Scientist: The target is mouse B box and SPRY domain-containing protein, Bspry: SPLLTQLWAASVLGSLSGVEEVLIDERTVSPLLHLSEDRRTLTFIAKKSKVCSDEPERFDHWPNALAATAFQTGLHAWIVNVKHSCAYKVGVASDQLPRKGSGNDCRLGHNAFSWVFSRYDQEFCFSHNGYHEPLPLLRCPAQLGMLLDLQAGELVFYEPASGTVLHIHRASFPQVLFPVFAVADQLISIVRGPLAT

The starting binder is a nanobody: EVQLVESGGGVVQPGGSLRLSCAASGFTFSSYAMSWYRQAAGIERELIASIYSGGSTNYVDSVKGRFTISRDNSENTMYLQMNSLRAEDTGLYYCASRDIYEGWTTEYDFDYWGQGTLVTVSS

In silico complex, binder last:
């Protein structure tokens, strides 16, 4: 029933009173991206930065980055401001996601190690393991919330302003997951959580 | 083989307008996302506006409401209409094409750039 659906949504979203502090791991950031000093904003620069250090963890072809914090158990949530970009991917990736090369193994959504909500132009998809599920959104979201429940095996994408669930993916996730990001136009920013612990 | 040629730059007073053009050849223009970048002295190039083949546009906040990106696929030309110009808009303006289609097949080695056109806003 509509009332039960509304109560479920409020209960799930209300149990996430603490949006997590998620910061980007500079060592992973592609040379096509500039990372802000507060480690929350990725800006696409289109030309490889000559000042990027040579790190084993750094993506060297796709404009990807990982968060520093890994999730192994429990319930986690974070929000990304996506209003400035028409070309981005956000979601989670296994610690086994390869970093080097132009192949699909490093391309978010095209491999078994990454699960992403993506936008390109006016099209939205959820992608995993090379399967791309179109999402017929009526409006471009300004913010995307992600809710990861590792015990239930659920990854939820929602719009924070309305509480609208945009997509739910159910899977047996690997032991270690990182928030993952890609941007190929302008910028995206991780929204600061209310709890800093 | 691929060529992007900017034009329309010049000197203008604050509050004035300019229209930049980017003529493209050597690739299938209508299939590519197109962008304008600008570079002020001593600063890295910044992406200021993009237009996608499916019609999406975006702008950096500092130009939103003042600049309009557009394209004419029959003339293989992208434009930037710049209104209400400010001193901070001074710089070299570059057009760029991006090999982004099919949702995210980026080969940054195929990004093409023009040589730039100078815009000077001075009182």
């Amino acid at each position: 029933s509509p009332l039960l659906t509304q109560l479920w949504a409020a209960s799930v979203l209300g149990s996430l009173s603490g949006v997590e502090e998620v910061l980007i791991d500079e060592r992973t950031v592609s040379p096509l991206l500039h990372l802000s000093e507060d480690r929350r904003t990725l800006t696409f620069i289109a030309k490889k930065s000559k000042v990027c250090s040579d790190e084993p963890e750094r993506f060297d072809h796709w404009p990807n980055a990982l968060a520093a914090t890994a999730f192994q158990t429990g319930l986690h949530a974070w929000i990304v401001n996506v209003k400035h970009s028409c070309a981005y991917k956000v979601g989670v990736a296994s610690d086994q996601l390869p970093r080097k090369g132009s192949g699909n193994d490093c391309r978010l959504g095209h491999n078994a190690f990454s699960w992403v909500f993506s936008r390109y132009d006016q099209e939205f998809c959820f992608s995993h393991n090379g399967y791309h599920e179109p999402l017929p959104l009526l409006r471009c979201p300004a913010q995307l919330g992600m809710l990861l429940d590792l015990q239930a095996g659920e990854l939820v994408f929602y719009e924070p302003a309305s509480g609208t669930v945009l997509h739910i993916h159910r899977a047996s996730f690997p032991q270690v997951l990182f928030p993952v990001f890609a941007v190929a136009d302008q910028l995206i920013s991780i929204v600061r959580g209310p709890l800093a612990t | 083989e691929v060529q992007l040629v900017e034009s329309g730059g010049g000197v203008v007073q604050p509050g004035g307008s300019l229209r930049l053009s980017c003529a493209a050849s050597g690739f299938t223009f209508s299939s590519y996302a197109m962008s304008w970048y600008r570079q002020a002295a001593g600063i890295e190039r910044e992406l200021i506006a993009s237009i996608y083949s499916g019609g999406s546009t975006n702008y950096v906040d500092s130009v939103k409401g003042r600049f309009t990106i557009s394209r004419d696929n029959s003339e293989n030309t992208m434009y930037l209409q710049m209104n209400s110009l400010r001193a901070e808009d001074t710089g070299l303006y570059y057009c760029a094409s991006r090999d982004i289609y099919e949702g995210w097949t980026t080969e940054y080695d195929f990004d093409y750039w023009g040589q730039g056109t100078l815009v000077t806003v001075s009182s």

How does it sit?

Colleague: None of these binders has been made or assayed; structures and binding outcomes alike are predictions. Numbering is sequential along each chain, not an antibody scheme.

In CDR2, binder Y52, S56 and N58 surround target C86 and form hydrogen bonds with target D121 or D185. In CDR3, W104 lies on a patch including target P63, A87, Y88, K89, A182 and A184, while R98 rests against target F44 and I100 against target Y120.

Scientist: What happens if the binder takes S to Y at position 35 and E to R at position 102?

Colleague: The prediction is about level, so neither edit stays. Binder R102 forms a salt bridge with target E123, but Y35 only grazes the target. The pose shifts and binder W104 leaves target A87 and Y88, perhaps offsetting the new charge pair.

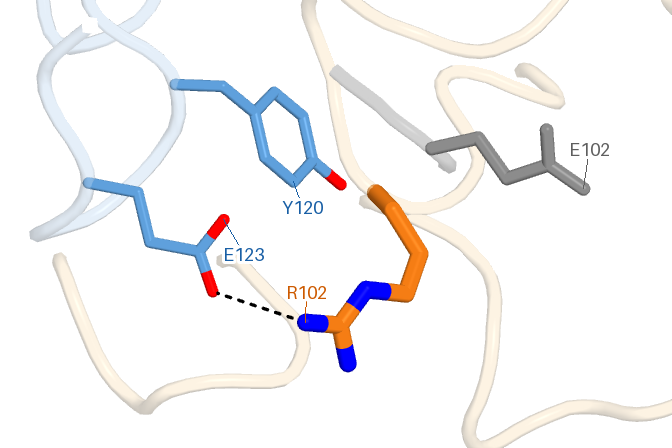
E to R at position 102 near target Y120 and E123, with the old side chain gray, the new one orange and target residues blue. Dashes in these pictures mark polar contacts in a single prediction; the text goes by what most predictions agree on, which may be fewer bonds.

Scientist: And S to Y at position 35, T to L at position 106 and F to Y at position 110?

Colleague: No real change is predicted, and the starting design remains the baseline. Neither tyrosine finds a lasting partner, and binder L106 merely brushes target H61.

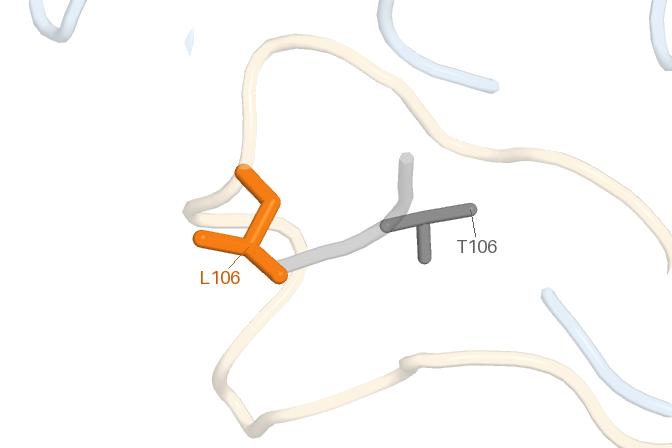
T to L at position 106, with the old binder overlaid on the new pose.

Scientist: What about Y to N at position 32, S to R at position 35 and E to T at position 107?

Colleague: A large predicted gain makes this variant the baseline. Binder R35 hydrogen-bonds to the backbone of target A184, which the short serine does not reach. The pose moves, bringing binder W104 against target C125. N32 and T107 hold no steady contact, and no single edit can take the credit.

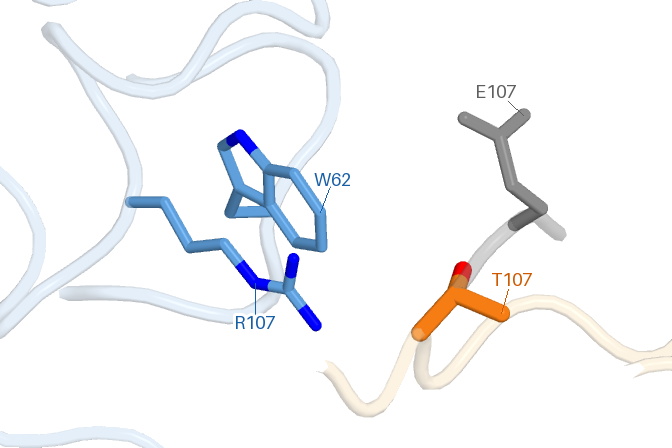
E to T at position 107, overlaid near target W62 and R107.

Scientist: Y to L at position 108?

Colleague: It ties in the prediction, so tyrosine stays. Binder Y108 only skims target W62 here and leucine settles on nothing, so there seems little to lose.

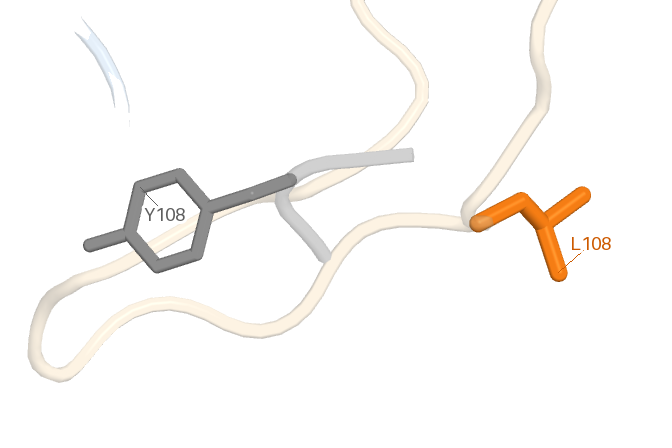
Y to L at position 108, overlaid on the new pose.

Scientist: Take R to Y at position 35, I to T at position 100, W to H at position 104 and T to W at position 106.

Colleague: The prediction hardly moves, and the baseline holds. Binder H104 keeps tryptophan's partners, target C125 and H132, and adds E123. Binder W106 leans on target R107 and H110. Losing the hydrogen bonds from positions 35 and 106 may cancel that extra packing.

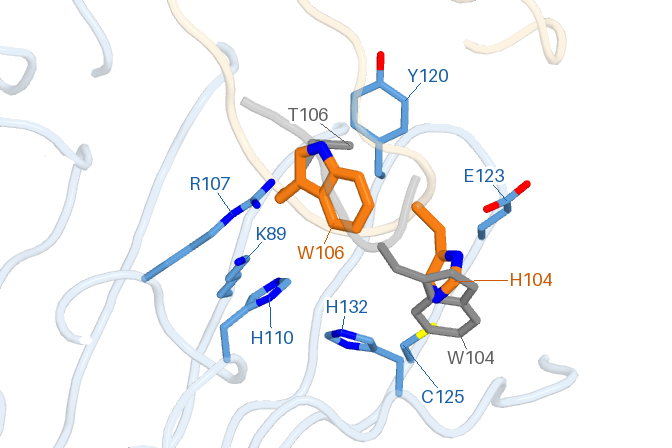
W to H at position 104 and T to W at position 106, with target R107, H110, E123, C125 and H132.

Scientist: What does reverting T to E at position 107 do?

Colleague: It comes out even in the prediction, and threonine is retained. Binder E107 meets target H61, while W104 slides back toward target P63 and A87. This suggests that removing the glutamate is not the main source of the earlier gain.

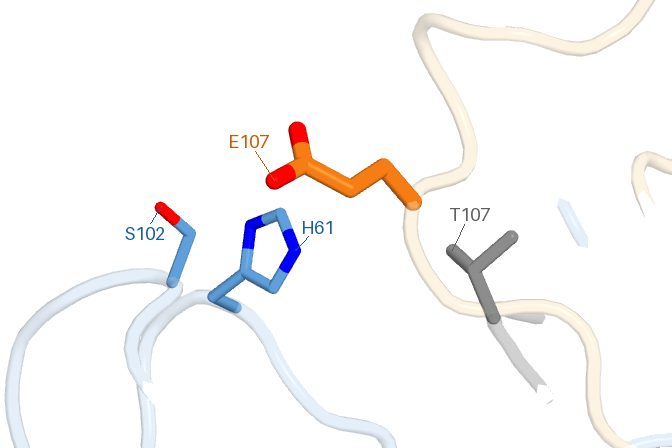
T to E at position 107, overlaid near target H61 and S102.

Scientist: R to Y at position 35 with T to D at position 105?

Colleague: That is a predicted draw, so neither is kept. Unlike threonine, binder D105 engages the target, forming salt bridges with K89 and R107 and a hydrogen bond with H110. An acid suits that basic cluster, but losing binder R35's bond to target A184 may offset it.

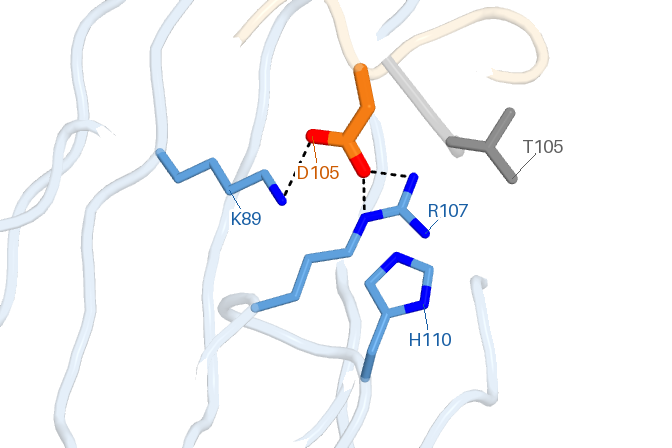
T to D at position 105, overlaid near target K89, R107 and H110.

Scientist: And T to D at position 105 with T to F at position 106?

Colleague: This pair comes out ahead in the prediction and joins the baseline. Binder D105 engages the same cluster. F106 keeps threonine's backbone hydrogen bond to target R107 and lays its ring against target A87, Y88, K89, Y120, A182 and A184. Charge pairing beside a covered, largely nonpolar patch plausibly explains the gain.

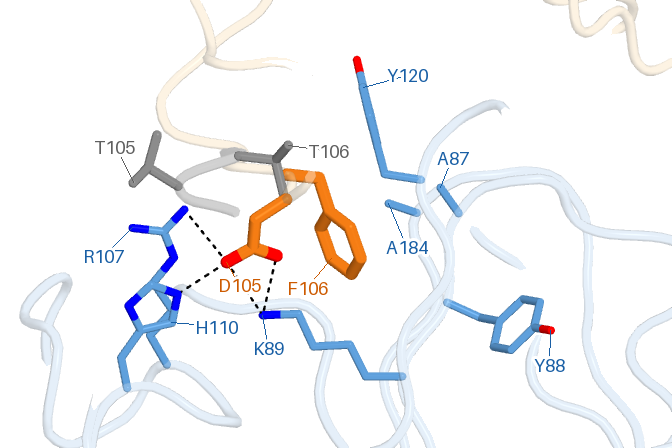
T to F at position 106 and T to D at position 105, with target Y88, K89, R107, H110 and Y120.

Scientist: How about N to Q at position 58, W to R at position 104, F to Y at position 106 and D to T at position 109?

Colleague: Predicted binding is much the same, leaving the baseline in place. Binder R104 gains a salt bridge to target E123, but Y106 covers less of the patch. Q58 swaps hydrogen bonds with target H84 and D185 for one with Q186, and T109 loses the bond to target H61. The trades appear to balance.

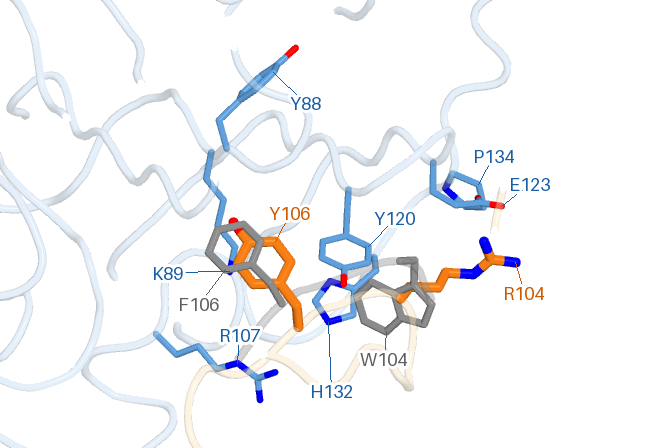
F to Y at position 106 and W to R at position 104, with target K89, Y120, E123 and H132.

Scientist: Consider Y to K at position 52, G to W at position 103, W to N at position 104, F to D at position 106 and Y to W at position 108.

Colleague: The predicted loss is large, and the variant is dropped. No reliable pose emerges, so its contacts are unknown. Binder Y52, W104 and F106 all press rings against the target in the baseline, and replacing them with polar or charged groups probably removes important packing.

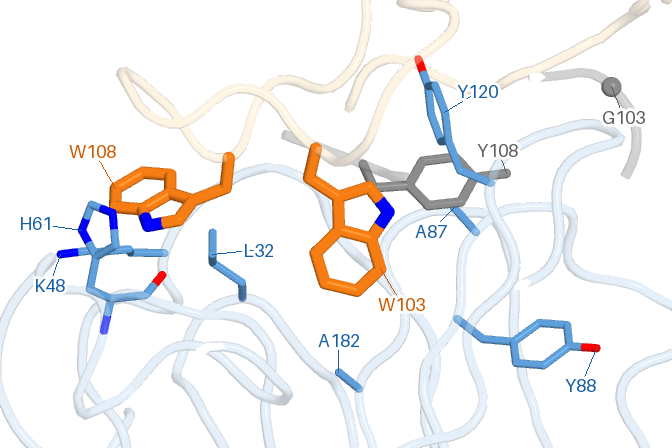
G to W at position 103 and Y to W at position 108, overlaid near target L32, H61, Y88 and Y120.

Scientist: What of R to H at position 35, D to I at position 99, I to T at position 100, E to S at position 102 and Y to S at position 112?

Colleague: Together they give a predicted gain, and all carry forward. Binder I99 nestles against target Y120 and A184, and S102 hydrogen-bonds to target R107, where neither acid has a steady partner. That may outweigh position 35 losing its bond to target A184. T100 and S112 touch little or nothing.

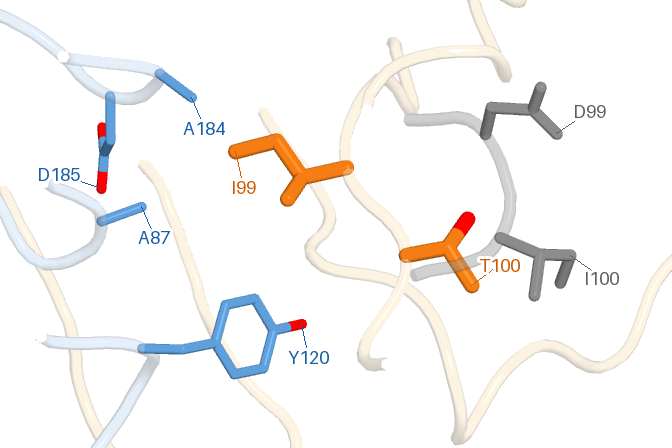
D to I at position 99 and I to T at position 100, overlaid near target Y120 and A184.

Scientist: H to R at position 35, W to H at position 104 and F to W at position 106?

Colleague: This variant falls behind in the prediction and is set aside. Binder R35 regains its bond, and W106 additionally reaches target P63, A182 and the R119 backbone. However, binder H104 keeps only target H132, giving up E123, C125 and P134, and binder S50 loses its bond to target D185. Those losses may dominate.

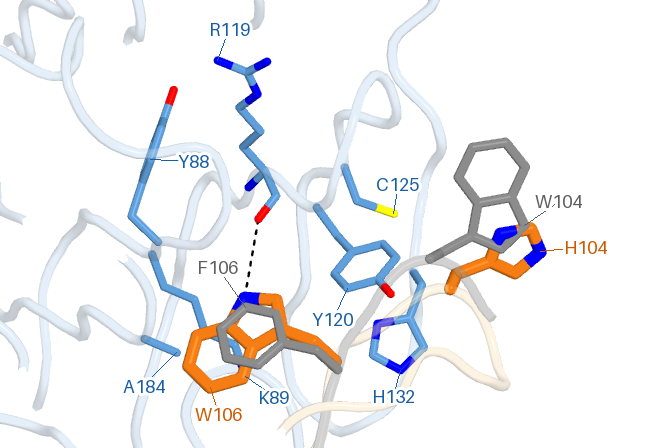
F to W at position 106 and W to H at position 104, with target Y88, R119, C125 and H132.

Scientist: And H to Y at position 35, W to Y at position 104 and F to W at position 106?

Colleague: It comes out far behind in the prediction, so the baseline stands. Binder W106 covers the patch, but Y35 finds no partner and Y104 lets go of target E123 and P134. CDR2 also loses hydrogen bonds to target D121, Q122 and D185, which may contribute.

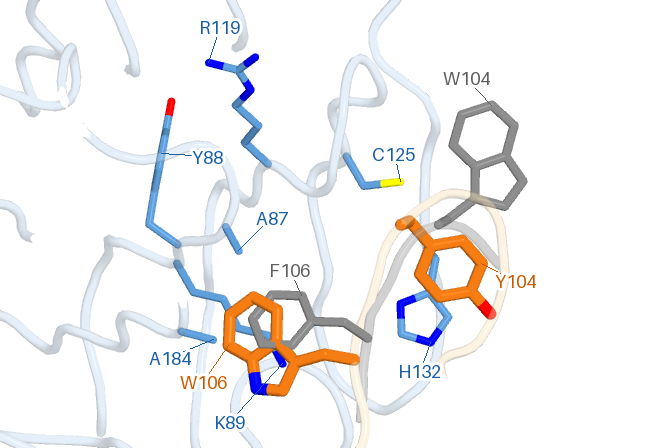
F to W at position 106 and W to Y at position 104, with target Y88, K89, C125 and H132.

Scientist: What about S to R at position 31, H to Y at position 35, W to H at position 104 and F to W at position 106?

Colleague: There is a slight predicted gain, and this becomes the baseline. Binder H104 and W106 repeat the contacts they make alongside R35. Now the backbones of binder R31 and A33 hydrogen-bond to target Y120, while Y35 rests on target F44 and bonds to the A184 backbone. This closer CDR1 fit may tip the balance.

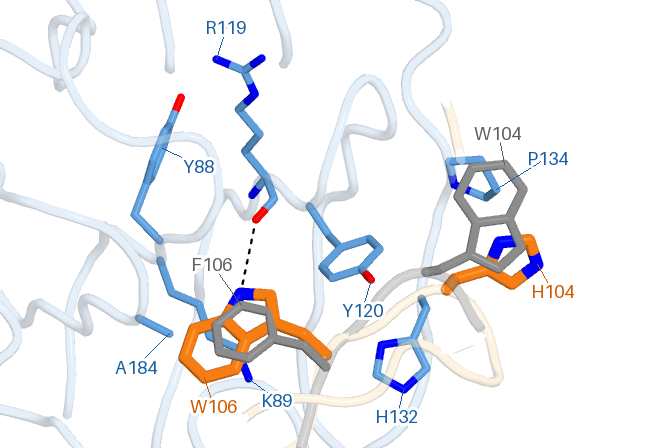
F to W at position 106 and W to H at position 104, with target Y88, R119, Y120 and H132.

Scientist: R to S at position 31, S to R at position 97 and S to Y at position 112?

Colleague: Probably a predicted loss, so none is adopted. Binder positions 97 and 112 have no stable contact either way. S31 lacks the backbone bond to target Y120, a possible cause.

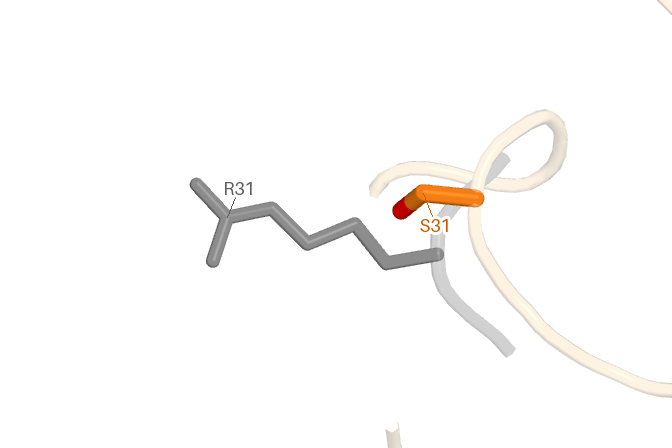
R to S at position 31 of the binder.

Scientist: How about R to S at position 31, D to E at position 105 and S to Y at position 112?

Colleague: The prediction puts it behind, and the baseline is unchanged. Binder E105 preserves the salt bridges and hydrogen bond but no longer packs against target H110. CDR1 loses its bonds to target Y120 and A184, so the longer acid cannot be blamed alone.

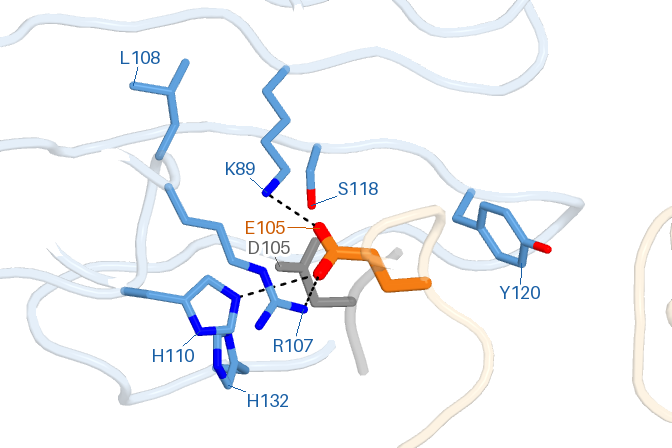
D to E at position 105, with target K89, R107 and H110.

Scientist: And R to S at position 31, Y to W at position 101 and S to Y at position 112?

Colleague: A large predicted loss rules this variant out. Binder Y101 lies against target Y120 and E123, whereas W101 holds neither, and the same CDR1 bonds disappear. The bulkier ring may not fit there.

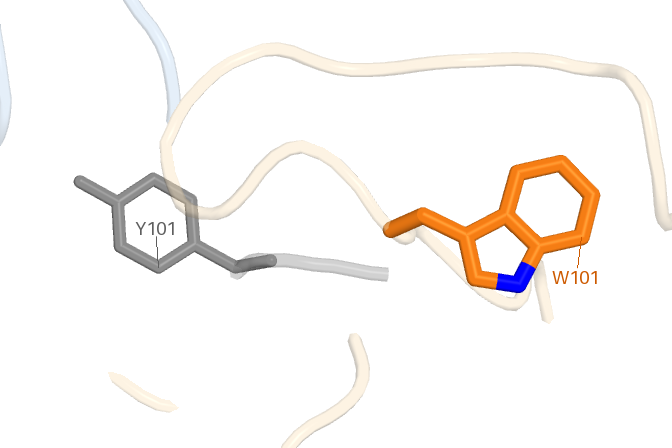
Y to W at position 101, overlaid on the new pose.

Scientist: Which design is best overall?

Colleague: The baseline carrying R31, Y35, H104 and W106, which has a confidently modelled interface and comes out far ahead of the start in the prediction: EVQLVESGGGVVQPGGSLRLSCAASGFTFSRNAMYWYRQAAGIERELIASIYSGGSTNYVDSVKGRFTISRDNSENTMYLQMNSLRAEDTGLYYCASRITYSGHDWTYDFDSWGQGTLVTVSS

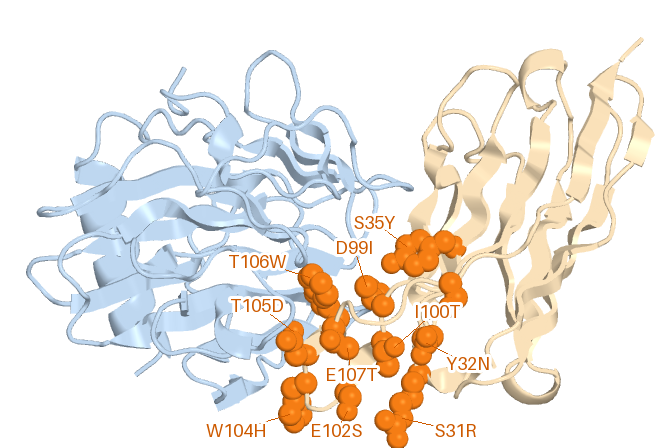
The final complex, with the target pale blue, the binder pale orange and side chains that differ from the start as orange spheres.

Scientist: What does this target want from a binder?

Colleague: The predictions favor an aspartate at binder position 105, facing target K89, R107 and H110, together with phenylalanine or tryptophan at 106 on the patch around target Y88. Around target Y120, they favor a hydrophobic residue at binder position 99, tyrosine at 101 and hydrogen bonds from the CDR1 backbone. Binder Y52, S56 and N58 supply polar groups for target D121 and D185. Positions 35 and 104 depend on context: arginine or tyrosine at 35 can reach the target A184 backbone, and a ring at 104 can rest on target H132.

They disfavor stripping several interface aromatics at once, and variants that enlarge Y101 or loosen the CDR1 and CDR2 hydrogen bonds, though these lessons come from combined edits. An added salt bridge brings no predicted gain in several variants that give up contacts elsewhere.